# Mutants of a nanobody designed against the toxin RelE

The target was the addiction module toxin RelE from Chitinophagaceae.

Target sequence: MSYEIVLQSEAIWDLQEAFDWYENRKKGLGFEFIEELESGYLKISEHPLRYPPINTQFRRIRINRFPYLVVYEVEGNSVIINSVRHVKRKPKY

Starting nanobody, numbered sequentially along the chain: QLQLVESGGGLVQAGGSMRLSCAASRNVDARIVGWHRQAPGKQRELVAKILSQYTLYADSVKGRFTISRDNTKNTVYLQMNSLKVEDTAVYYCAAWVISTGKTYWGQGTQVTVSS

Co-folded model of the target and the binder:
Amino acid sequence: MSYEIVLQSEAIWDLQEAFDWYENRKKGLGFEFIEELESGYLKISEHPLRYPPINTQFRRIRINRFPYLVVYEVEGNSVIINSVRHVKRKPKY
Amino acid sequence: QLQLVESGGGLVQAGGSMRLSCAASRNVDARIVGWHRQAPGKQRELVAKILSQYTLYADSVKGRFTISRDNTKNTVYLQMNSLKVEDTAVYYCAAWVISTGKTYWGQGTQVTVSS
Repeated sequence: MSYEIVLQSEAIWDLQEAFDWYENRKKGLGFEFIEELESGYLKISEHPLRYPPINTQFRRIRINRFPYLVVYEVEGNSVIINSVRHVKRKPKY
Repeated sequence: QLQLVESGGGLVQAGGSMRLSCAASRNVDARIVGWHRQAPGKQRELVAKILSQYTLYADSVKGRFTISRDNTKNTVYLQMNSLKVEDTAVYYCAAWVISTGKTYWGQGTQVTVSS
């Protein structure tokens, strides 16, 4: 049974910024980034509690091929994606 | 629920042009919209994608097909020029909604290119 995925506004902005950056570096690369992000969403939606918490509220998963983390929390039957951030970006926890 | 309805398919002579439309039931700006096609006996393949101002095309259609969108009508178009018999397929619209990660598919529209 899978959880509903919901992105907060910050995560949507993060995703768009990353897409723009990769797509401007190489045509098609932003779309590849999205494909790996989709794969990450699938993993989280199926087993959101499998991945270790980073504190009492948040968990994270690294997506394949790209140096990005999906930071999320579980609320009822939903996974709330708080940010999609580069691994070198300072966390706001 | 996002619903996608394709239209514009039919029979066309080789060398001709046709425009497909994909109308969405709601205005969801943060989505990737694409066209895919499936010829008889073949796997479904990507034809074109659009997100914001960015487009991506399969090599087999570059220079002949153009994907575009009209946000005032929640509609994405595929303009197909210089059509070949090899372009004969059922064409499907798909949308990936970024905010939920969900993919929606239309029912498909048949495009037949006669020589």

All structures and effects on binding described here were computed, not measured in an experiment.

## L51I

Leu51, in CDR2 of the binder, lay against target Phe19 and Phe31 and was changed to isoleucine. Interaction with the target was predicted to be disfavoured, and the starting design remained the running best. The mutant could not be placed reliably on the target, so its contacts were unknown. Branching closer to the backbone may have suited the two aromatic rings less well.

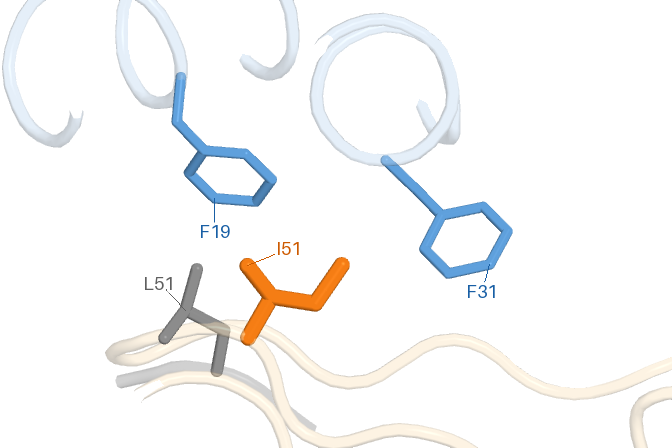
L51I beside target Phe19 and Phe31, with the old side chain in gray, the new one in orange and target residues in blue. Each close-up shows one of several predicted models, with close polar atoms joined by dashes; the text follows the consensus of the predictions, so the two can differ.

## T100S

Thr100 in CDR3, which only grazed target Ile5, was replaced by serine. T100S was expected to leave binding about as it was and was not kept. Ser100 brushed target Ile5 and Leu7, and the threonine methyl group appeared to contribute little.

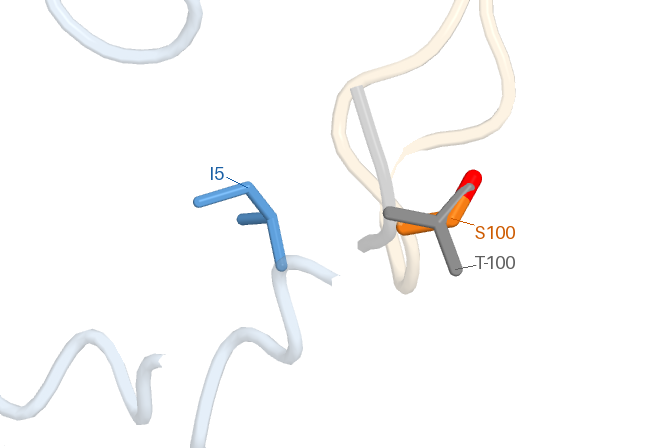
T100S beside target Ile5.

## I98F/G101A

Two CDR3 residues were enlarged: Ile98, which rested on target Leu15, and Gly101, which scarcely reached target Tyr41. Modelled in complex, the mutant was seemingly a far stronger binder, and it became the running best. Phe98 spanned target Ile12, Leu15 and Gln16, while Ala101 met target Ile5 and Tyr41. Both probably buried more nonpolar surface, although this mutant could not separate their contributions.

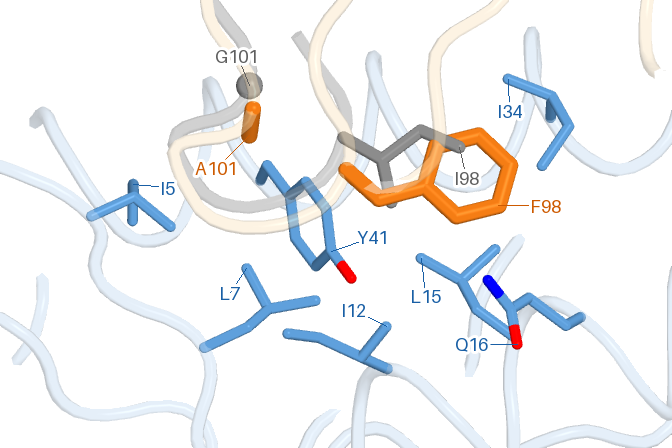
I98F/G101A with target Ile5, Leu7, Ile12, Leu15, Gln16, Ile34 and Tyr41.

## A30S/F98W

Ala30 in CDR1, in marginal contact with target Gln16, became serine, and binder Phe98, on target Ile12, Leu15 and Gln16, became tryptophan. As a result, predicted affinity decreased sharply, and the pair was discarded. Ser30 made no lasting contact, whereas Trp98 kept the same partners and added target Ile34. These contacts did not explain the loss, though the larger ring may have fitted awkwardly.

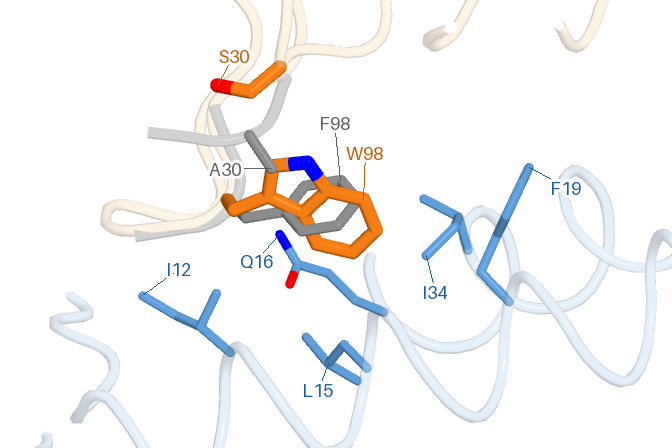
A30S/F98W with target Ile12, Leu15, Gln16, Phe19 and Ile34.

## L51G

This mutation removed the binder's Leu51 side chain from its place against target Phe19 and Phe31. Under L51G, the computed interaction was strongly disfavoured, and leucine was retained. No dependable binding orientation emerged. Glycine presumably left the aromatic patch uncovered and may also have loosened CDR2.

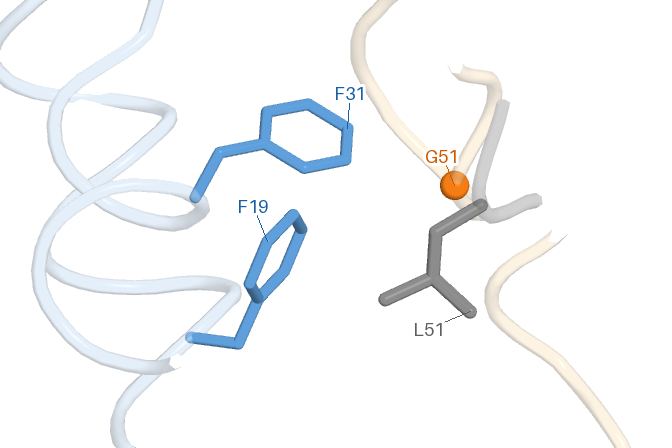
L51G laid onto the earlier design's pose, with target Phe19 and Phe31.

## Y54N/F98V

Tyr54 in CDR2, which covered target Phe19, Glu23 and Phe31 and hydrogen-bonded to Asn24, became asparagine. Binder Phe98, on target Ile12, Leu15 and Gln16, became valine. Y54N/F98V was expected to weaken binding greatly and was dropped. The modelled complex was too uncertain for contacts to be assigned, but removing two aromatic rings probably cost much buried surface.

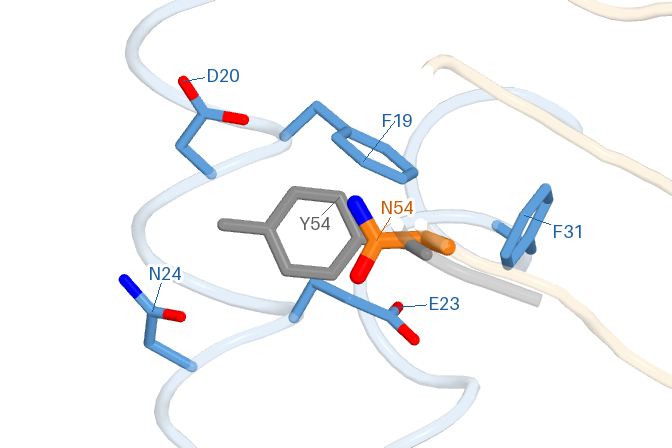
Y54N of Y54N/F98V, with target Phe19, Asp20, Glu23, Asn24 and Phe31.

## K102N

Lys102 in CDR3, which formed a salt bridge with target Glu4, was changed to asparagine. The modelled mutant was seemingly a weaker binder, so lysine stayed. Asn102 found no stable partner on the target. Being shorter and neutral, it probably could not replace the attraction between lysine and the acidic side chain.

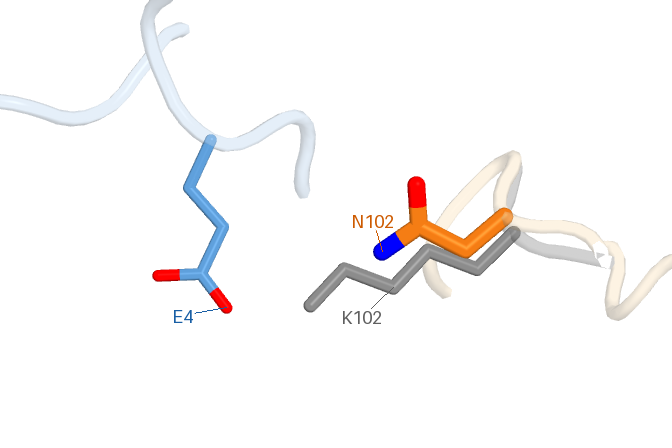
K102N beside target Glu4.

## Y54R/W96S

Binder Tyr54, on target Phe19, Glu23 and Phe31 and hydrogen-bonded to Asn24, became arginine. Trp96 in CDR3, which contacted target Leu15, Ile34, Glu38 and Tyr41, became serine. Predicted affinity decreased as a result, and neither mutation was kept. Arg54 preserved the tyrosine's contacts and added a salt bridge to target Asp20, but Ser96 only skimmed target Glu38. Lost packing at position 96 was the likelier cause, although neither mutation was tested alone.

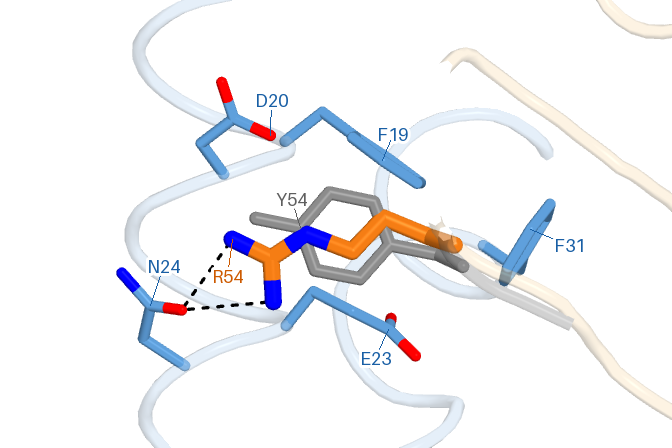
Y54R of Y54R/W96S, with target Phe19, Asp20, Glu23, Asn24 and Phe31.

## F98L

Binder Phe98, which spanned target Ile12, Leu15 and Gln16, was changed to leucine. Interaction was predicted to be heavily disfavoured, and phenylalanine was retained. Leu98 reached only target Leu15, as the original isoleucine had. Because Ala101 was still present in the binder, this mutant isolated the value of the ring: hydrophobicity alone seemed insufficient without the reach and flat face of phenylalanine.

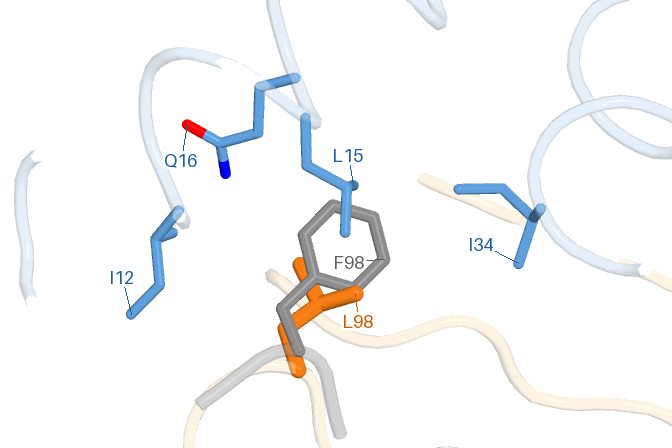
F98L with target Ile12, Leu15, Gln16 and Ile34.

## S99F/T100I

Binder Ser99, whose backbone hydrogen-bonded to that of target Leu7, became phenylalanine, and Thr100, in slight contact with target Ile5, became isoleucine. The pair was expected to weaken binding severely and was not adopted. Its position on the target was poorly defined. Two bulky hydrophobic neighbours may have distorted the loop where it met the target strand, but neither could be blamed individually.

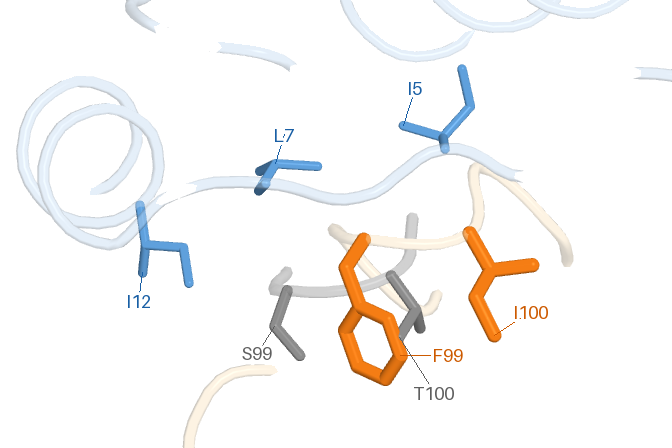
S99F/T100I with target Ile5, Leu7 and Ile12.

## L51D

Aspartate replaced binder Leu51 against target Phe19 and Phe31. In the modelled complex, L51D was seemingly a far weaker binder, and it was set aside. Asp51 kept contact with target Phe19, lost Phe31 and lay near the like-charged Asp20. Charge repulsion and poorer cover of the rings probably both contributed.

The interface also shifted. Binder Arg31 gained a salt bridge to target Asp20, and binder Ile32 and Leu56 reached target Phe19 and Gly28, respectively. In CDR3, however, Trp96 lost target Tyr41, Phe98 lost target Ile12, and Ser99 lost its backbone bond to target Leu7.

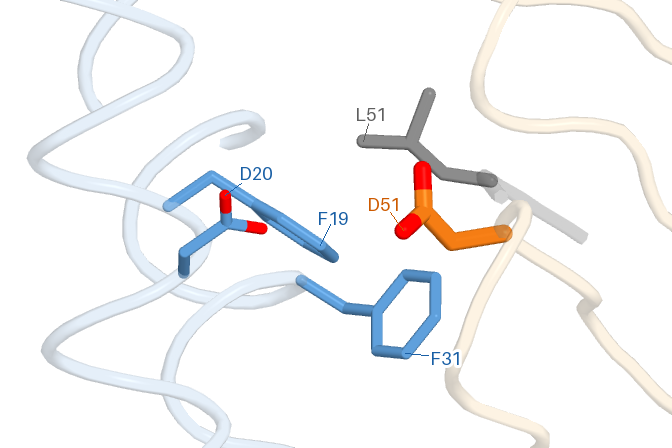
L51D with target Phe19, Asp20 and Phe31.

## Y54N/W96R

Binder Tyr54, which engaged target Phe19, Glu23, Asn24 and Phe31, became asparagine, and binder Trp96, on target Leu15, Ile34, Glu38 and Tyr41, became arginine. Predicted affinity roughly held, and the running best was unchanged. Asn54 kept the packing partners but not the hydrogen bond to target Asn24. Arg96 contacted only target Glu38, now through a salt bridge, and binder Phe98 lost target Gln16. The new charge pair may have offset these losses.

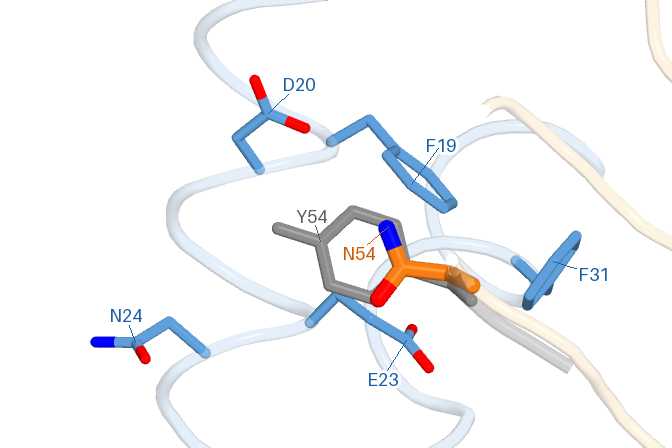
Y54N of Y54N/W96R, with target Phe19, Asp20, Glu23, Asn24 and Phe31.

## S52R

Ser52 in CDR2, which had no persistent contact with the target, was changed to arginine. Under S52R, the computed interaction was favoured, and the mutant became the running best. Arg52 hydrogen-bonded to target Gln16 and formed a salt bridge with target Asp20. The long, positively charged side chain apparently reached polar partners that lay too far away for serine.

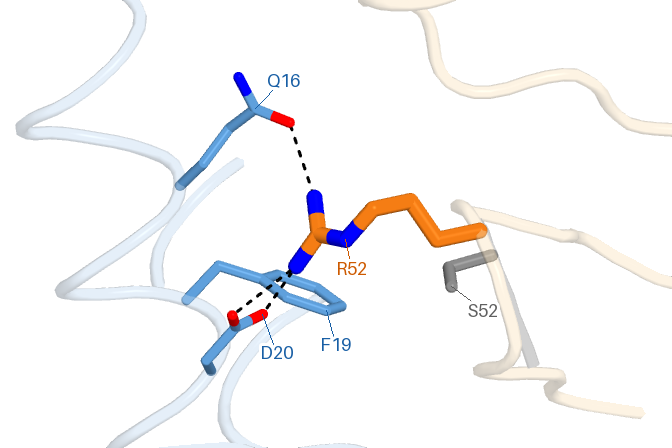
S52R with target Gln16, Phe19 and Asp20.

## K49W/Y54W

Two CDR2 residues became tryptophan. Lys49 had touched target Phe31 and formed a salt bridge with Glu35, while Tyr54 had covered target Phe19, Asp20, Glu23, Asn24 and Phe31, hydrogen-bonding to Asn24. The pair was expected to weaken binding greatly and was rejected.

Trp49 kept target Phe31 but lost the salt bridge, and Trp54 kept its packing but hydrogen-bonded to target Asp20 instead. Binder Phe98 gained target Ile34, whereas binder Leu51, Thr55 and Lys102 lost their respective interactions with target Phe31, Lys27 and Glu4. Lost charge pairs and crowding around target Phe31 were plausible causes.

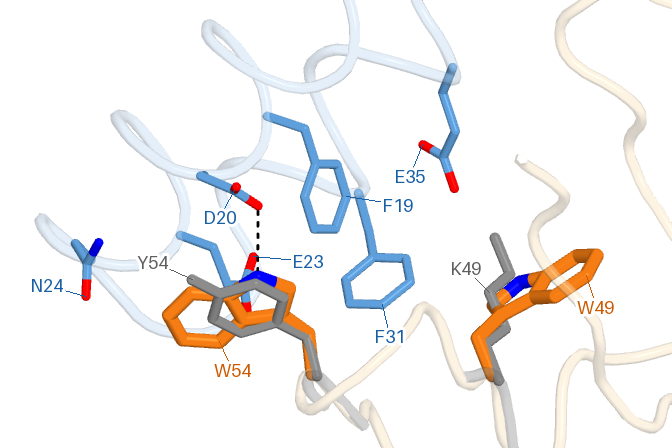
K49W/Y54W with target Phe19, Asp20, Glu23, Asn24, Phe31 and Glu35.

## W96Y

Binder Trp96, which at this stage lay against target Ile34, Glu38 and Tyr41 and hydrogen-bonded to Glu38, was changed to tyrosine. The modelled mutant was seemingly a stronger binder and became the running best. Tyr96 contacted only target Ile34 and Glu38, without the hydrogen bond, but binder Leu56 gained target Gly28 and binder Phe98 gained target Ile34. The smaller ring may have let the rest of the interface settle closer, since its own contacts did not explain the gain.

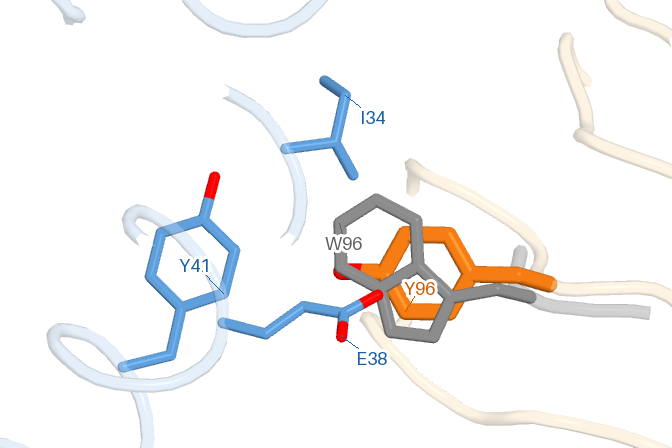
W96Y with target Ile34, Glu38 and Tyr41.

## R52K/F98H

Binder Arg52, which engaged target Gln16 and Asp20, became lysine, and binder Phe98, on target Ile12, Leu15, Gln16 and Ile34, became histidine. Computed affinity fell steeply as a result, and both mutations were discarded. Lys52 kept the salt bridge but not the hydrogen bond, and His98 touched only target Leu15. Binder Tyr54 and Leu56 also lost target Asp20 and Gly28, respectively. The resemblance to F98L pointed to the smaller, more polar histidine, though R52K may have contributed.

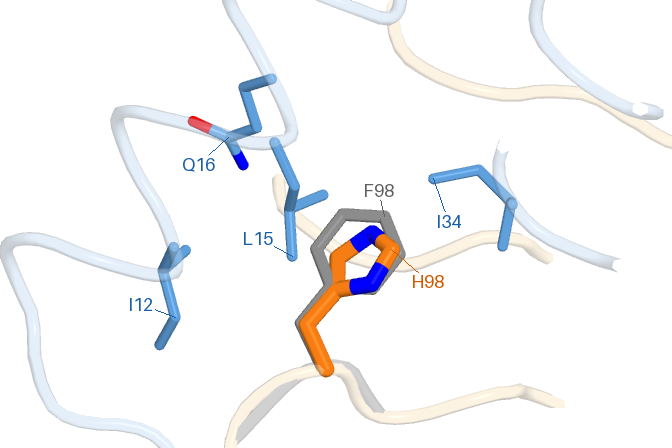
F98H of R52K/F98H, with target Ile12, Leu15, Gln16 and Ile34.

## T55A

Thr55 in CDR2, which lightly brushed target Lys27 and Phe31, was changed to alanine. Interaction was predicted to be essentially unaffected, and the mutation was not carried forward. Ala55 retained only a glancing contact with target Lys27, suggesting that the side chain here was peripheral.

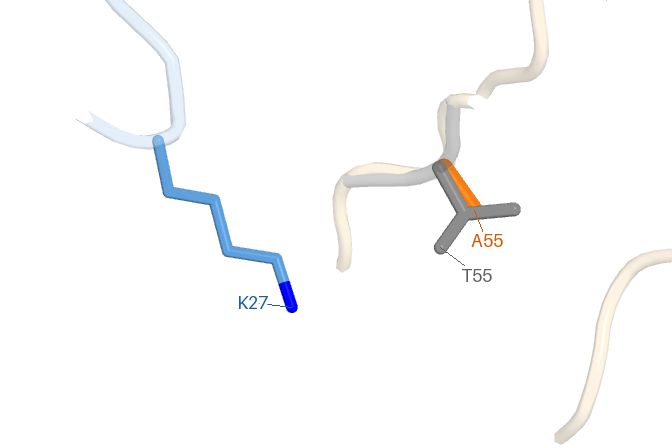
T55A beside target Lys27.

## A101I

Binder Ala101, which sat against target Ile5 and Tyr41, was enlarged to isoleucine. A101I was expected to weaken binding, so alanine stayed. Ile101 had the same partners, but binder Tyr96 lost target Ile34. The site seemed to accommodate a methyl group, with further bulk perhaps pushing part of CDR3 away.

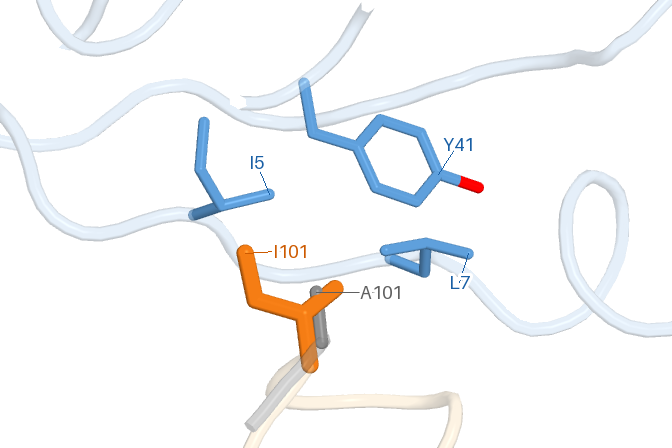
A101I with target Ile5, Leu7 and Tyr41.

## S99R

Binder Ser99, joined to target Leu7 by a hydrogen bond between their backbones, was changed to arginine. The modelled mutant was seemingly no different as a binder and was not adopted. Arg99 kept that bond, added another to the backbone of target Leu7 and contacted target Ile12. The cost of ordering a long, flexible side chain may have cancelled these additions.

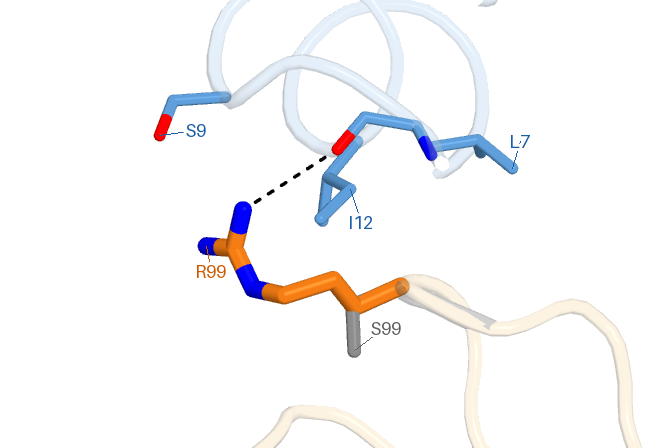
S99R with target Leu7, Ser9 and Ile12.

## S52R/W96Y/I98F/G101A

The best design overall carried S52R/W96Y/I98F/G101A. It was predicted to bind far better than the starting nanobody, and its interface was modelled with confidence.

Final sequence: QLQLVESGGGLVQAGGSMRLSCAASRNVDARIVGWHRQAPGKQRELVAKILRQYTLYADSVKGRFTISRDNTKNTVYLQMNSLKVEDTAVYYCAAYVFSTAKTYWGQGTQVTVSS

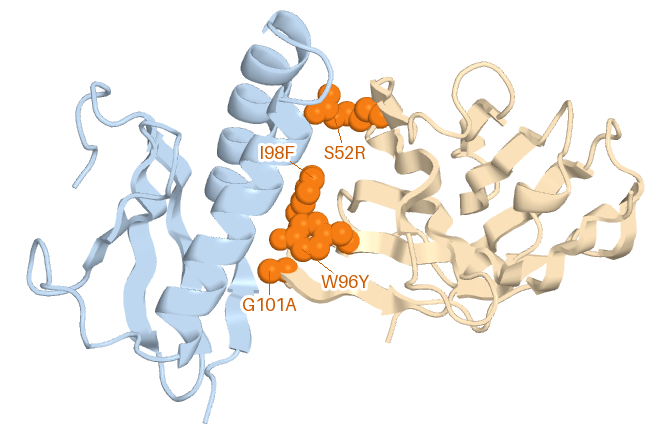
The whole final complex, with the target in pale blue, the binder in pale orange and side chains that differ from the start as orange spheres.

The predictions favoured a binder that covered the nonpolar faces of the target helices with closely fitting side chains. The clearest preferences were for phenylalanine at binder position 98, across target Ile12, Leu15, Gln16 and Ile34, and leucine at 51, on target Phe19 and Phe31. Binder Tyr54 and the untested Ile32 and Leu56 completed the cover of target Phe31. Tyrosine was preferred to tryptophan at binder position 96, and alanine to isoleucine at 101.

Around this core, the predictions favoured positive charges facing the target's acidic residues: binder Arg52 with Asp20, Lys102 with Glu4 and, less certainly, Lys49 with Glu35. Binder position 99 kept its backbone bond to target Leu7 as either serine or arginine, and positions 55 and 100 tolerated smaller residues. The predictions argued against isoleucine, glycine or aspartate at 51, an aliphatic residue at 98 and loss of the charge at 102. Paired bulky replacements at 49 and 54, or at 99 and 100, were also disfavoured.